# A Nanobody Against a DUF4926 Domain-Containing Protein

The binder covers a surface of β-strands and adjoining loops on its target, a DUF4926 domain-containing protein, where hydrophobic side chains lie among charged ones. All structures and binding effects described here are computed rather than measured.

Target sequence: MTFKEFDSVKVKKDYPEYKLKKGSIGAIVECFQKPNEAYLVEFSDSSGEAICTEFFKPYELENVG

Starting nanobody (VHH) sequence: QVQLQESGGGLVQPGGSLRLSCAASGFTYEPYAEYWVRQAPEKGLEWVSTIYVDDGSTYYKDSVKGRFTVSRDNAKNTLYLQMNSLKPEDAAQYYCATLVVYDGDLYQYRGQGTQVTVSS

Co-folded model of the target and the binder:
């Protein structure tokens, strides 16, 4: 698996439909292996309020470095 | 086509209980995992709970552990969320979502939501 539960990740592009800008930081909530790798990610603002919880492929995400 | 319909929302007093249902139709393939998310006014979608269909394992956001129970009736293809000890901060539109495996890929479907209101 590219990522594990509770890893901090960021999106590689804007997702206006989710109110996410490139580089928005979220936490992995669920990791799915079948049939292909995928992740449920909860993104929060700086105050800790949820922005969205959405499904992402690993190529849409990168580690917070 | 896959359709999800949530029901069971309503108005309840703090400390009360509600049971949400999510009936699925139009499935040709068995769901892989299902989850509940919720959206309070002027806030984003917050993850609440997940259930995996194959082994029945369940996961909960810390703020709802011990109060909420996710379950599934596989014969009826229906997802449930039993909500006990409801608090004002639980008031939200609750959505179910399902992940299905089709043709070597994973697809997500989400319902229209059901409203939960908690007030004294």
């Amino acid at each position: 698996m590219t990522f594990k539960e509770f890893d901090s990740v960021k999106v590689k592009k804007d997702y206006p439909e989710y109110k996410l800008k490139k580089g928005s930081i979220g936490a992995i909530v669920e990791c799915f292996q079948k049939p292909n790798e995928a992740y449920l990610v909860e993104f929060s603002d700086s105050s800790g309020e949820a922005i969205c919880t959405e499904f992402f492929k690993p190529y849409e995400l990168e580690n917070v470095g | 086509q896959v359709q999800l319909q949530e029901s069971g929302g309503g108005l309840v007093q703090p400390g009360g209980s509600l049971r949400l249902s999510c009936a699925a139709s139009g499935f040709t393939y068995e769901p892989y995992a299902e989850y509940w998310v919720r959206q309070a006014p002027e806030k984003g979608l917050e993850w609440v709970s997940t259930i995996y269909v194959d082994d029945g394992s369940t996961y909960y956001k810390d703020s709802v552990k011990g109060r909420f129970t996710v379950s599934r009736d596989n014969a009826k293809n229906t997802l449930y969320l039993q909500m006990n000890s409801l608090k004002p901060e639980d008031a939200a539109q609750y959505y179910c979502a399902t992940l299905v495996v089709y043709d070597g890929d994973l697809y997500q479907y989400r319902g229209q939501g059901t409203q939960v209101t908690v007030s004294s």

Numbering runs sequentially along each chain, not by an antibody scheme. The binder meets the target through its framework and its three variable loops, CDR1, CDR2 and CDR3. Each step makes one or more binder substitutions in the template, the best design so far, and is judged against it.

## CDR2 and target Glu30

Can Y52R be regarded as beneficial for engaging the target?

Result: No, it is predicted to be inconsequential, and the template stays. Binder Arg52 replaces tyrosine's hydrogen bond and packing at target Glu30 with a salt bridge. Both side chains bond to the target's Cys31 backbone and rest against its Phe32, suggesting an even trade.

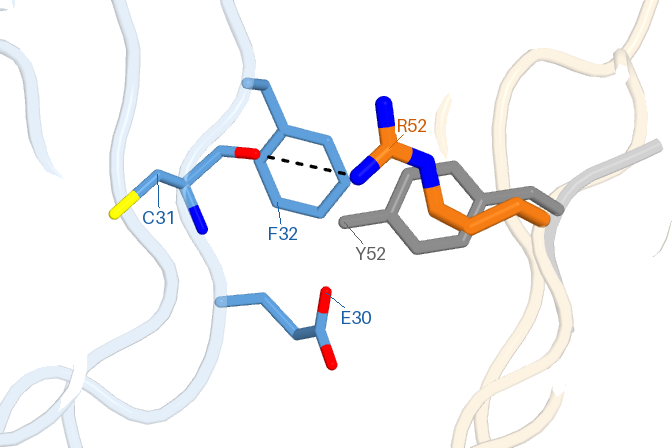
Y52R beside target Glu30, Cys31 and Phe32, with the old side chain gray, the new one orange and target residues blue. Only one of the repeated predictions is pictured each time, with dashes for its possible hydrogen bonds; the text goes by what most predictions agree on, which may be fewer bonds.

Does Y59H give a stronger binder, a weaker binder or no change?

Result: A much stronger predicted binder, which becomes the template. Binder Tyr59 only grazes target Glu30, whereas histidine lies against it and forms a hydrogen bond. The smaller ring probably places its donor better for the carboxylate.

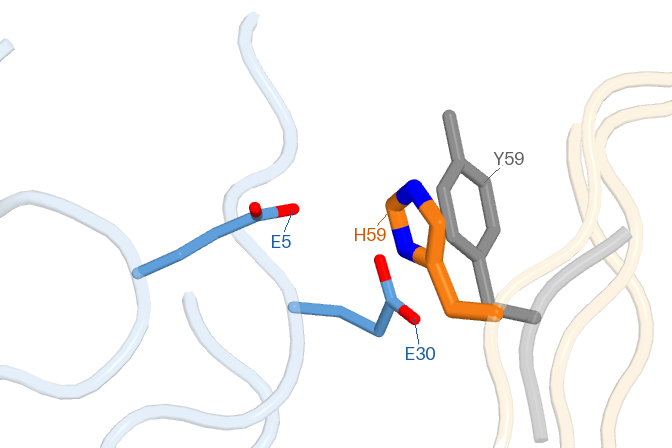
Y59H with target Glu5 and Glu30.

## CDR3 and the target's aromatic patch

How does L106Y rate as a modification to binding?

Result: Beneficial, the prediction says, and it is carried forward. Tyrosine keeps leucine's contacts with target Phe32, Pro35 and Phe55 and adds Lys34, Asn36 and Ala38. It also hydrogen-bonds to the target backbone at Lys34 and Asn36, so a ring tipped with a hydroxyl seems well suited here. Binder Tyr32 loses touch with target Lys34.

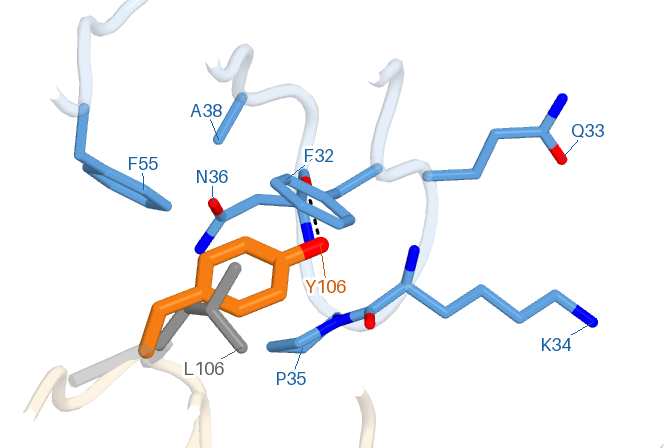
L106Y among target Phe32, Lys34, Pro35, Asn36, Ala38 and Phe55.

Is binding impaired by L99W?

Result: Yes, predicted binding is severely impaired, so leucine stays. Tryptophan retains target Phe32 and Phe55 and reaches Ala38 and the Lys34 backbone. However, binder Gly104, Asp105 and Tyr106 lose target Asn36, Lys57 and Phe32, respectively. The bulky ring probably displaces its own loop.

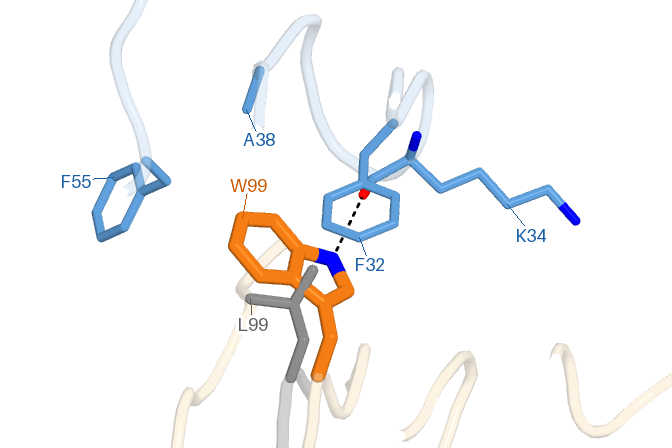
L99W with target Phe32, Lys34, Ala38 and Phe55.

## The loops around target Phe32 and Pro35

Would Y32E+Y52R+G104D bind any differently from the template?

Result: Yes, more strongly as modelled, and all three substitutions enter the template. Binder Arg52 makes a salt bridge to target Glu30 and bonds to the Cys31 backbone. In CDR1, binder Glu32 keeps tyrosine's contact with target Phe32, now joined by binder Ala33. Binder Asp104 preserves glycine's backbone bond to target Asn36. No single substitution can take the credit, and Y52R alone is neutral in the starting design.

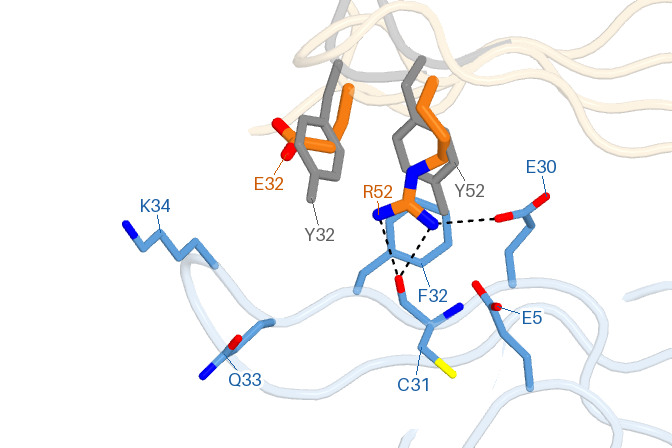
Y52R and Y32E near target Glu30, Cys31, Phe32 and Lys34.

Is the E32W+D104Y+D105E variant going to bind worse?

Result: Yes, it is expected to bind worse and is dropped. Binder Trp32 leaves target Phe32, and binder Glu105 loses aspartate's salt bridge to target Lys57, although binder Tyr104 gains contact with target Pro35. Either loss could be responsible.

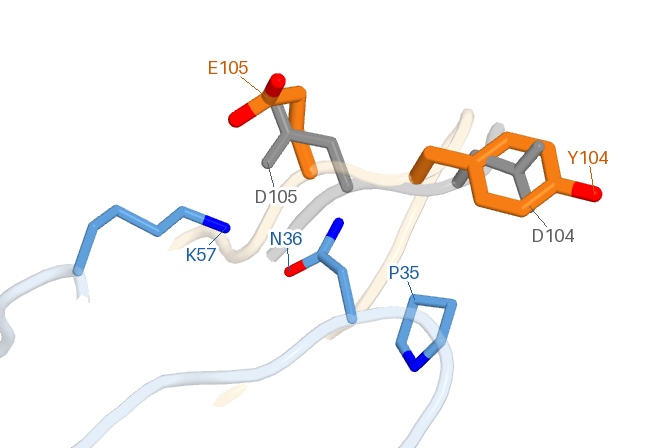
D104Y and D105E near target Pro35, Asn36 and Lys57.

Can Y106N be considered beneficial for engagement?

Result: No, it is predicted to be detrimental, so tyrosine stays. Asparagine only skims the target, giving up the ring's broad packing and its bonds to the target's Lys34 and Asn36 backbone. It can donate hydrogen bonds but is probably too short to do so here.

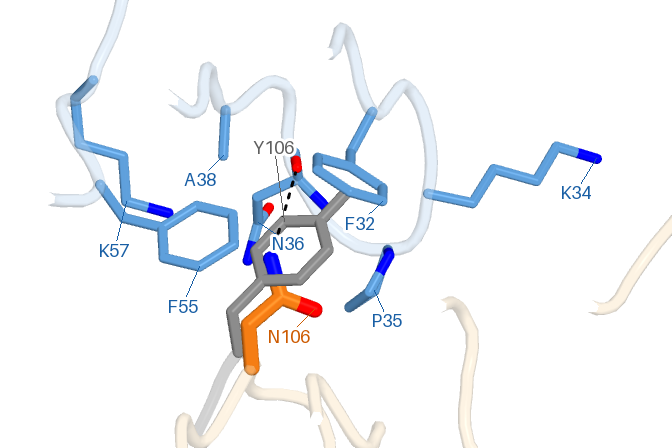
Y106N facing target Phe32, Lys34, Pro35 and Asn36.

Where does E32D+R52Y+D105E belong: stronger binder, weaker binder or no change?

Result: A far weaker predicted binder, which is discarded. Binder Tyr52 still hydrogen-bonds to target Glu30 but lacks arginine's salt bridge and its bond to target Cys31. Binder Asp32 and Glu105 scarcely reach target Phe32 and Lys57, respectively. The blame cannot be apportioned, but keeping a charge evidently need not keep a contact.

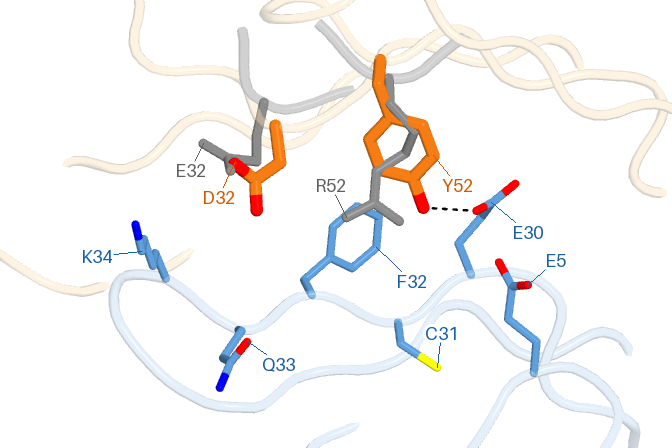
R52Y and E32D beside target Glu30, Cys31 and Phe32.

How should D104F be rated for binding?

Result: Neutral, by prediction, and the template keeps aspartate. Either residue bonds to target Asn36 through the binder's backbone, which may explain why the side chain matters little.

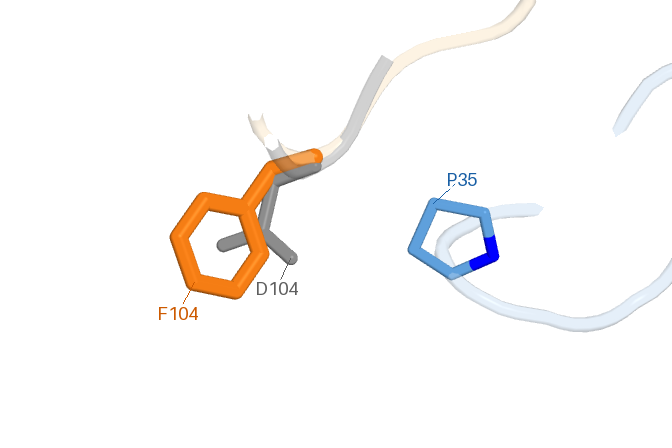
D104F next to target Pro35.

Is binding impaired by L99W in the present template?

Result: Yes, modelled binding is impaired, and leucine remains. Tryptophan adds target Ala38 to leucine's contacts, but binder Asp104 and Asp105 release target Asn36 and Lys57. Extra bulk again appears to disturb CDR3.

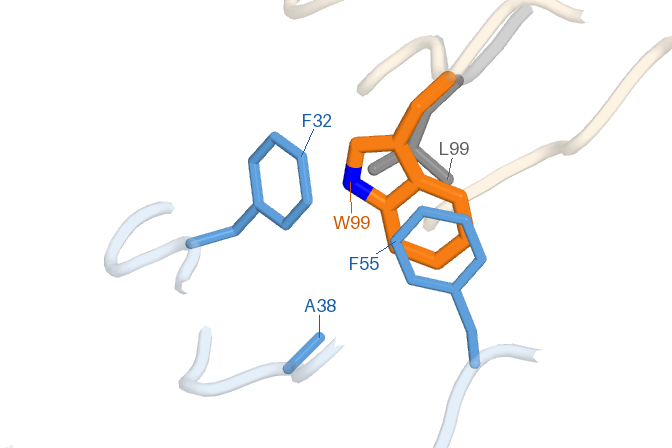
L99W against target Phe32, Ala38 and Phe55.

Would E32A leave binding any different from the template's?

Result: No, essentially no different as computed, and glutamate is retained. Alanine also sits against target Phe32, suggesting that this CDR1 position needs neither a negative charge nor a long side chain.

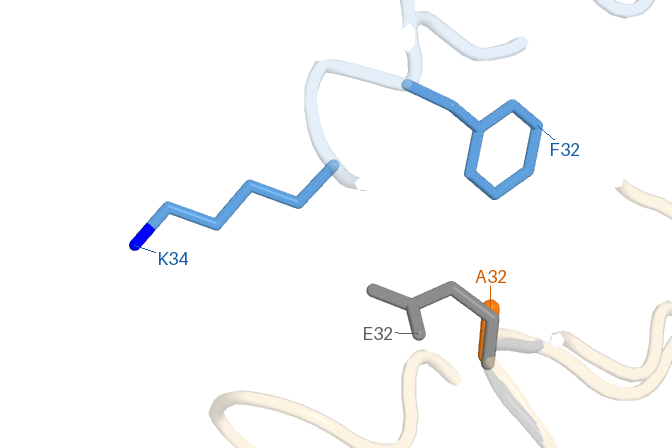
E32A with target Phe32 and Lys34.

Is the Q108S variant going to bind the target worse?

Result: No, it is expected to bind about equally, so the template stands. This CDR3 glutamine merely brushes target Glu54 and Phe55. Serine settles against the latter, but the added contact brings no evident gain.

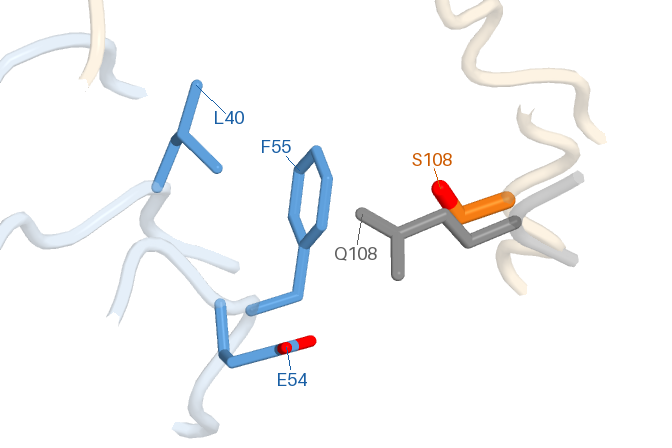
Q108S near target Leu40, Glu54 and Phe55.

## The target segment from Glu30 to Asn36

Can T50V+R52K+V101A be regarded as beneficial?

Result: No, it is predicted to be highly detrimental and is not kept. Binder Val50 lacks the threonine hydroxyl that bonds to target Glu30. Binder Lys52, though positive, loses the salt bridge to that glutamate and the contact with target Phe32, while binder Ala101 still meets target Pro35. Binder His59 and Lys43 also stop packing against target Glu30 and Glu49, respectively. A disrupted polar network is a plausible cause, though no substitution is isolated.

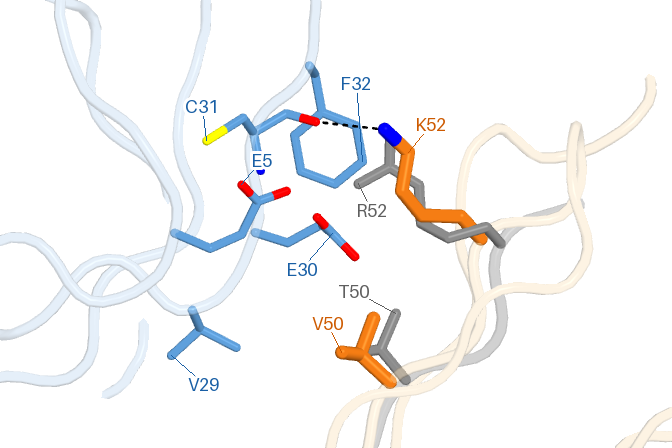
R52K and T50V beside target Val29, Glu30, Cys31 and Phe32.

Which describes H59Y: stronger binder, weaker binder or no change?

Result: A much weaker binder by prediction, so histidine stays. Tyrosine touches target Glu30 without histidine's hydrogen bond, and binder Thr50 loses its own bond to that residue. These CDR2 donors appear to support one another.

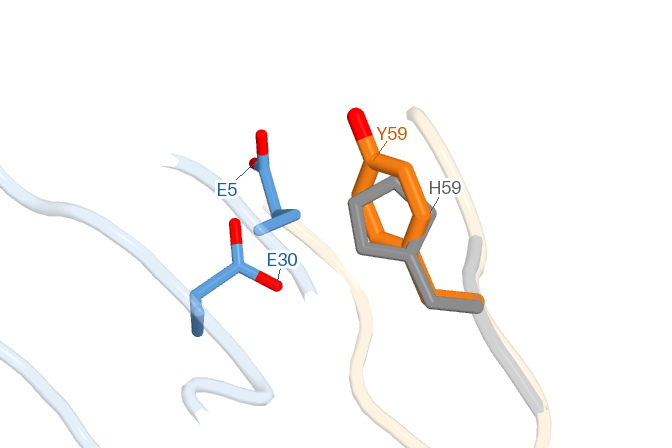
H59Y with target Glu5 and Glu30.

How does V101W rate as a change to binding?

Result: Harmful, as modelled, and valine remains. Tryptophan keeps valine's contact with target Pro35 and adds Asn36, but binder Tyr106 no longer lies against target Phe32 and Lys34. The larger ring probably crowds its CDR3 neighbor.

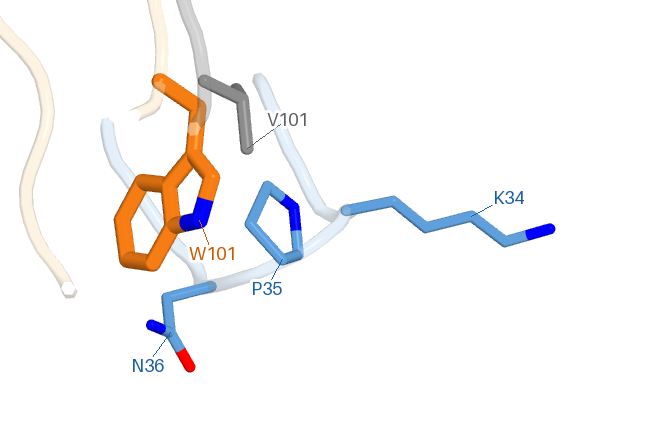
V101W beside target Lys34, Pro35 and Asn36.

Is binding impaired by R52A?

Result: Yes, predicted binding is greatly impaired, and arginine is kept. Alanine holds none of arginine's contacts with target Glu30, Cys31 and Phe32. Binder Glu32 also loses target Phe32, and binder Thr50 its bond to target Glu30. Position 52 apparently needs reach and hydrogen bonding, which both arginine and tyrosine offer.

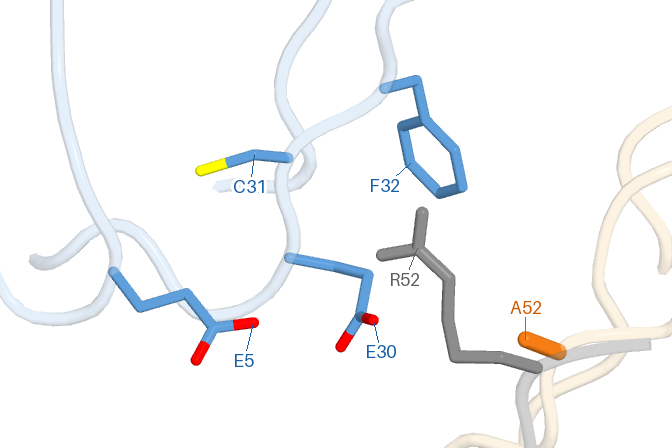
R52A facing target Glu30, Cys31 and Phe32.

Would Y106E bind the target any differently from the template?

Result: Yes, more weakly as computed, so tyrosine remains. Glutamate gives up the ring's packing and hydrogen bonds for a salt bridge with target Lys57. Binder Asp105 loses its bridge to that same lysine, so the charge pair is only relocated.

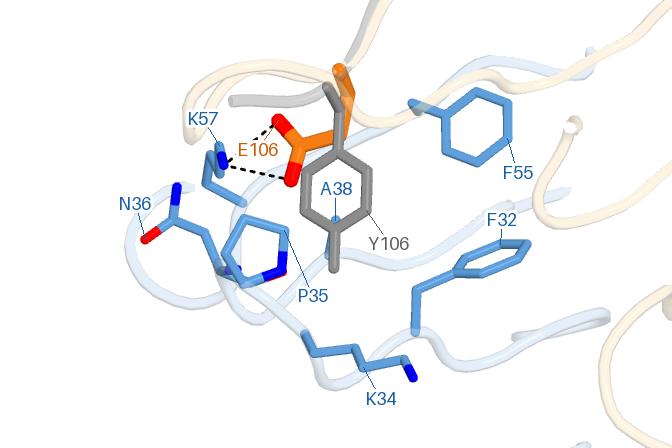
Y106E among target Phe32, Lys34, Pro35, Asn36 and Lys57.

Is the T50I+R52F+Y106R variant going to bind worse?

Result: Yes, far worse by prediction, and the template stands. The substitutions remove the threonine and arginine that bond to target Glu30, along with the tyrosine lying against the target's loop. The variant cannot be placed reliably on the target, so no new contacts are available to explain the result.

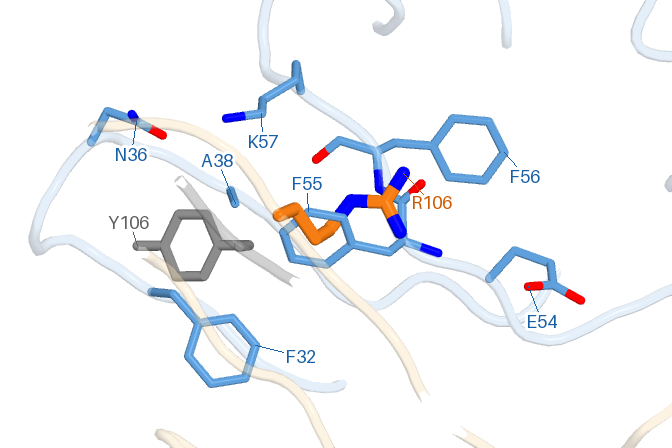
Y106R, laid onto the earlier design's pose, near target Phe32, Asn36, Phe55 and Lys57.

## The whole interface

The best design carries Y32E+Y52R+Y59H+G104D+L106Y. Its interface is modelled with confidence, and it is predicted to bind far better than the starting nanobody.

Final sequence: QVQLQESGGGLVQPGGSLRLSCAASGFTYEPEAEYWVRQAPEKGLEWVSTIRVDDGSTHYKDSVKGRFTVSRDNAKNTLYLQMNSLKPEDAAQYYCATLVVYDDDYYQYRGQGTQVTVSS

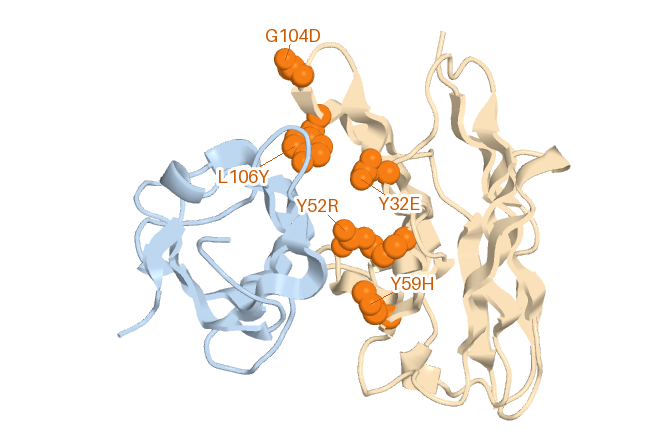
The final complex, with the target pale blue, the binder pale orange and side chains that differ from the start as orange spheres.

## What this target wants from a binder

The predictions favor hydrogen-bond donors gathered around target Glu30: binder Thr50, Arg52 and His59. Histidine clearly outperforms tyrosine at 59. Position 52 favors a long polar side chain that also reaches target Cys31 and Phe32. The case for Thr50 is less direct, since it is never changed alone.

In the binder's CDR3, the predictions favor Tyr106, whose ring covers the target's loop while its hydroxyl bonds to the backbone. Moderately sized hydrophobic residues suit 99 and 101, and Asp105 pairs with target Lys57. Binder positions 32, 104 and 108 tolerate the single substitutions tried. The unchanged framework supplies the remainder, including backbone bonds to target Ala50 and Thr53 and salt bridges to target Glu42, Glu49 and Glu54.

The predictions argue against tryptophan at binder 99 or 101, asparagine or glutamate at 106, and stripping donors from CDR2. They also caution against any new contact that comes at the expense of those its neighbors already make.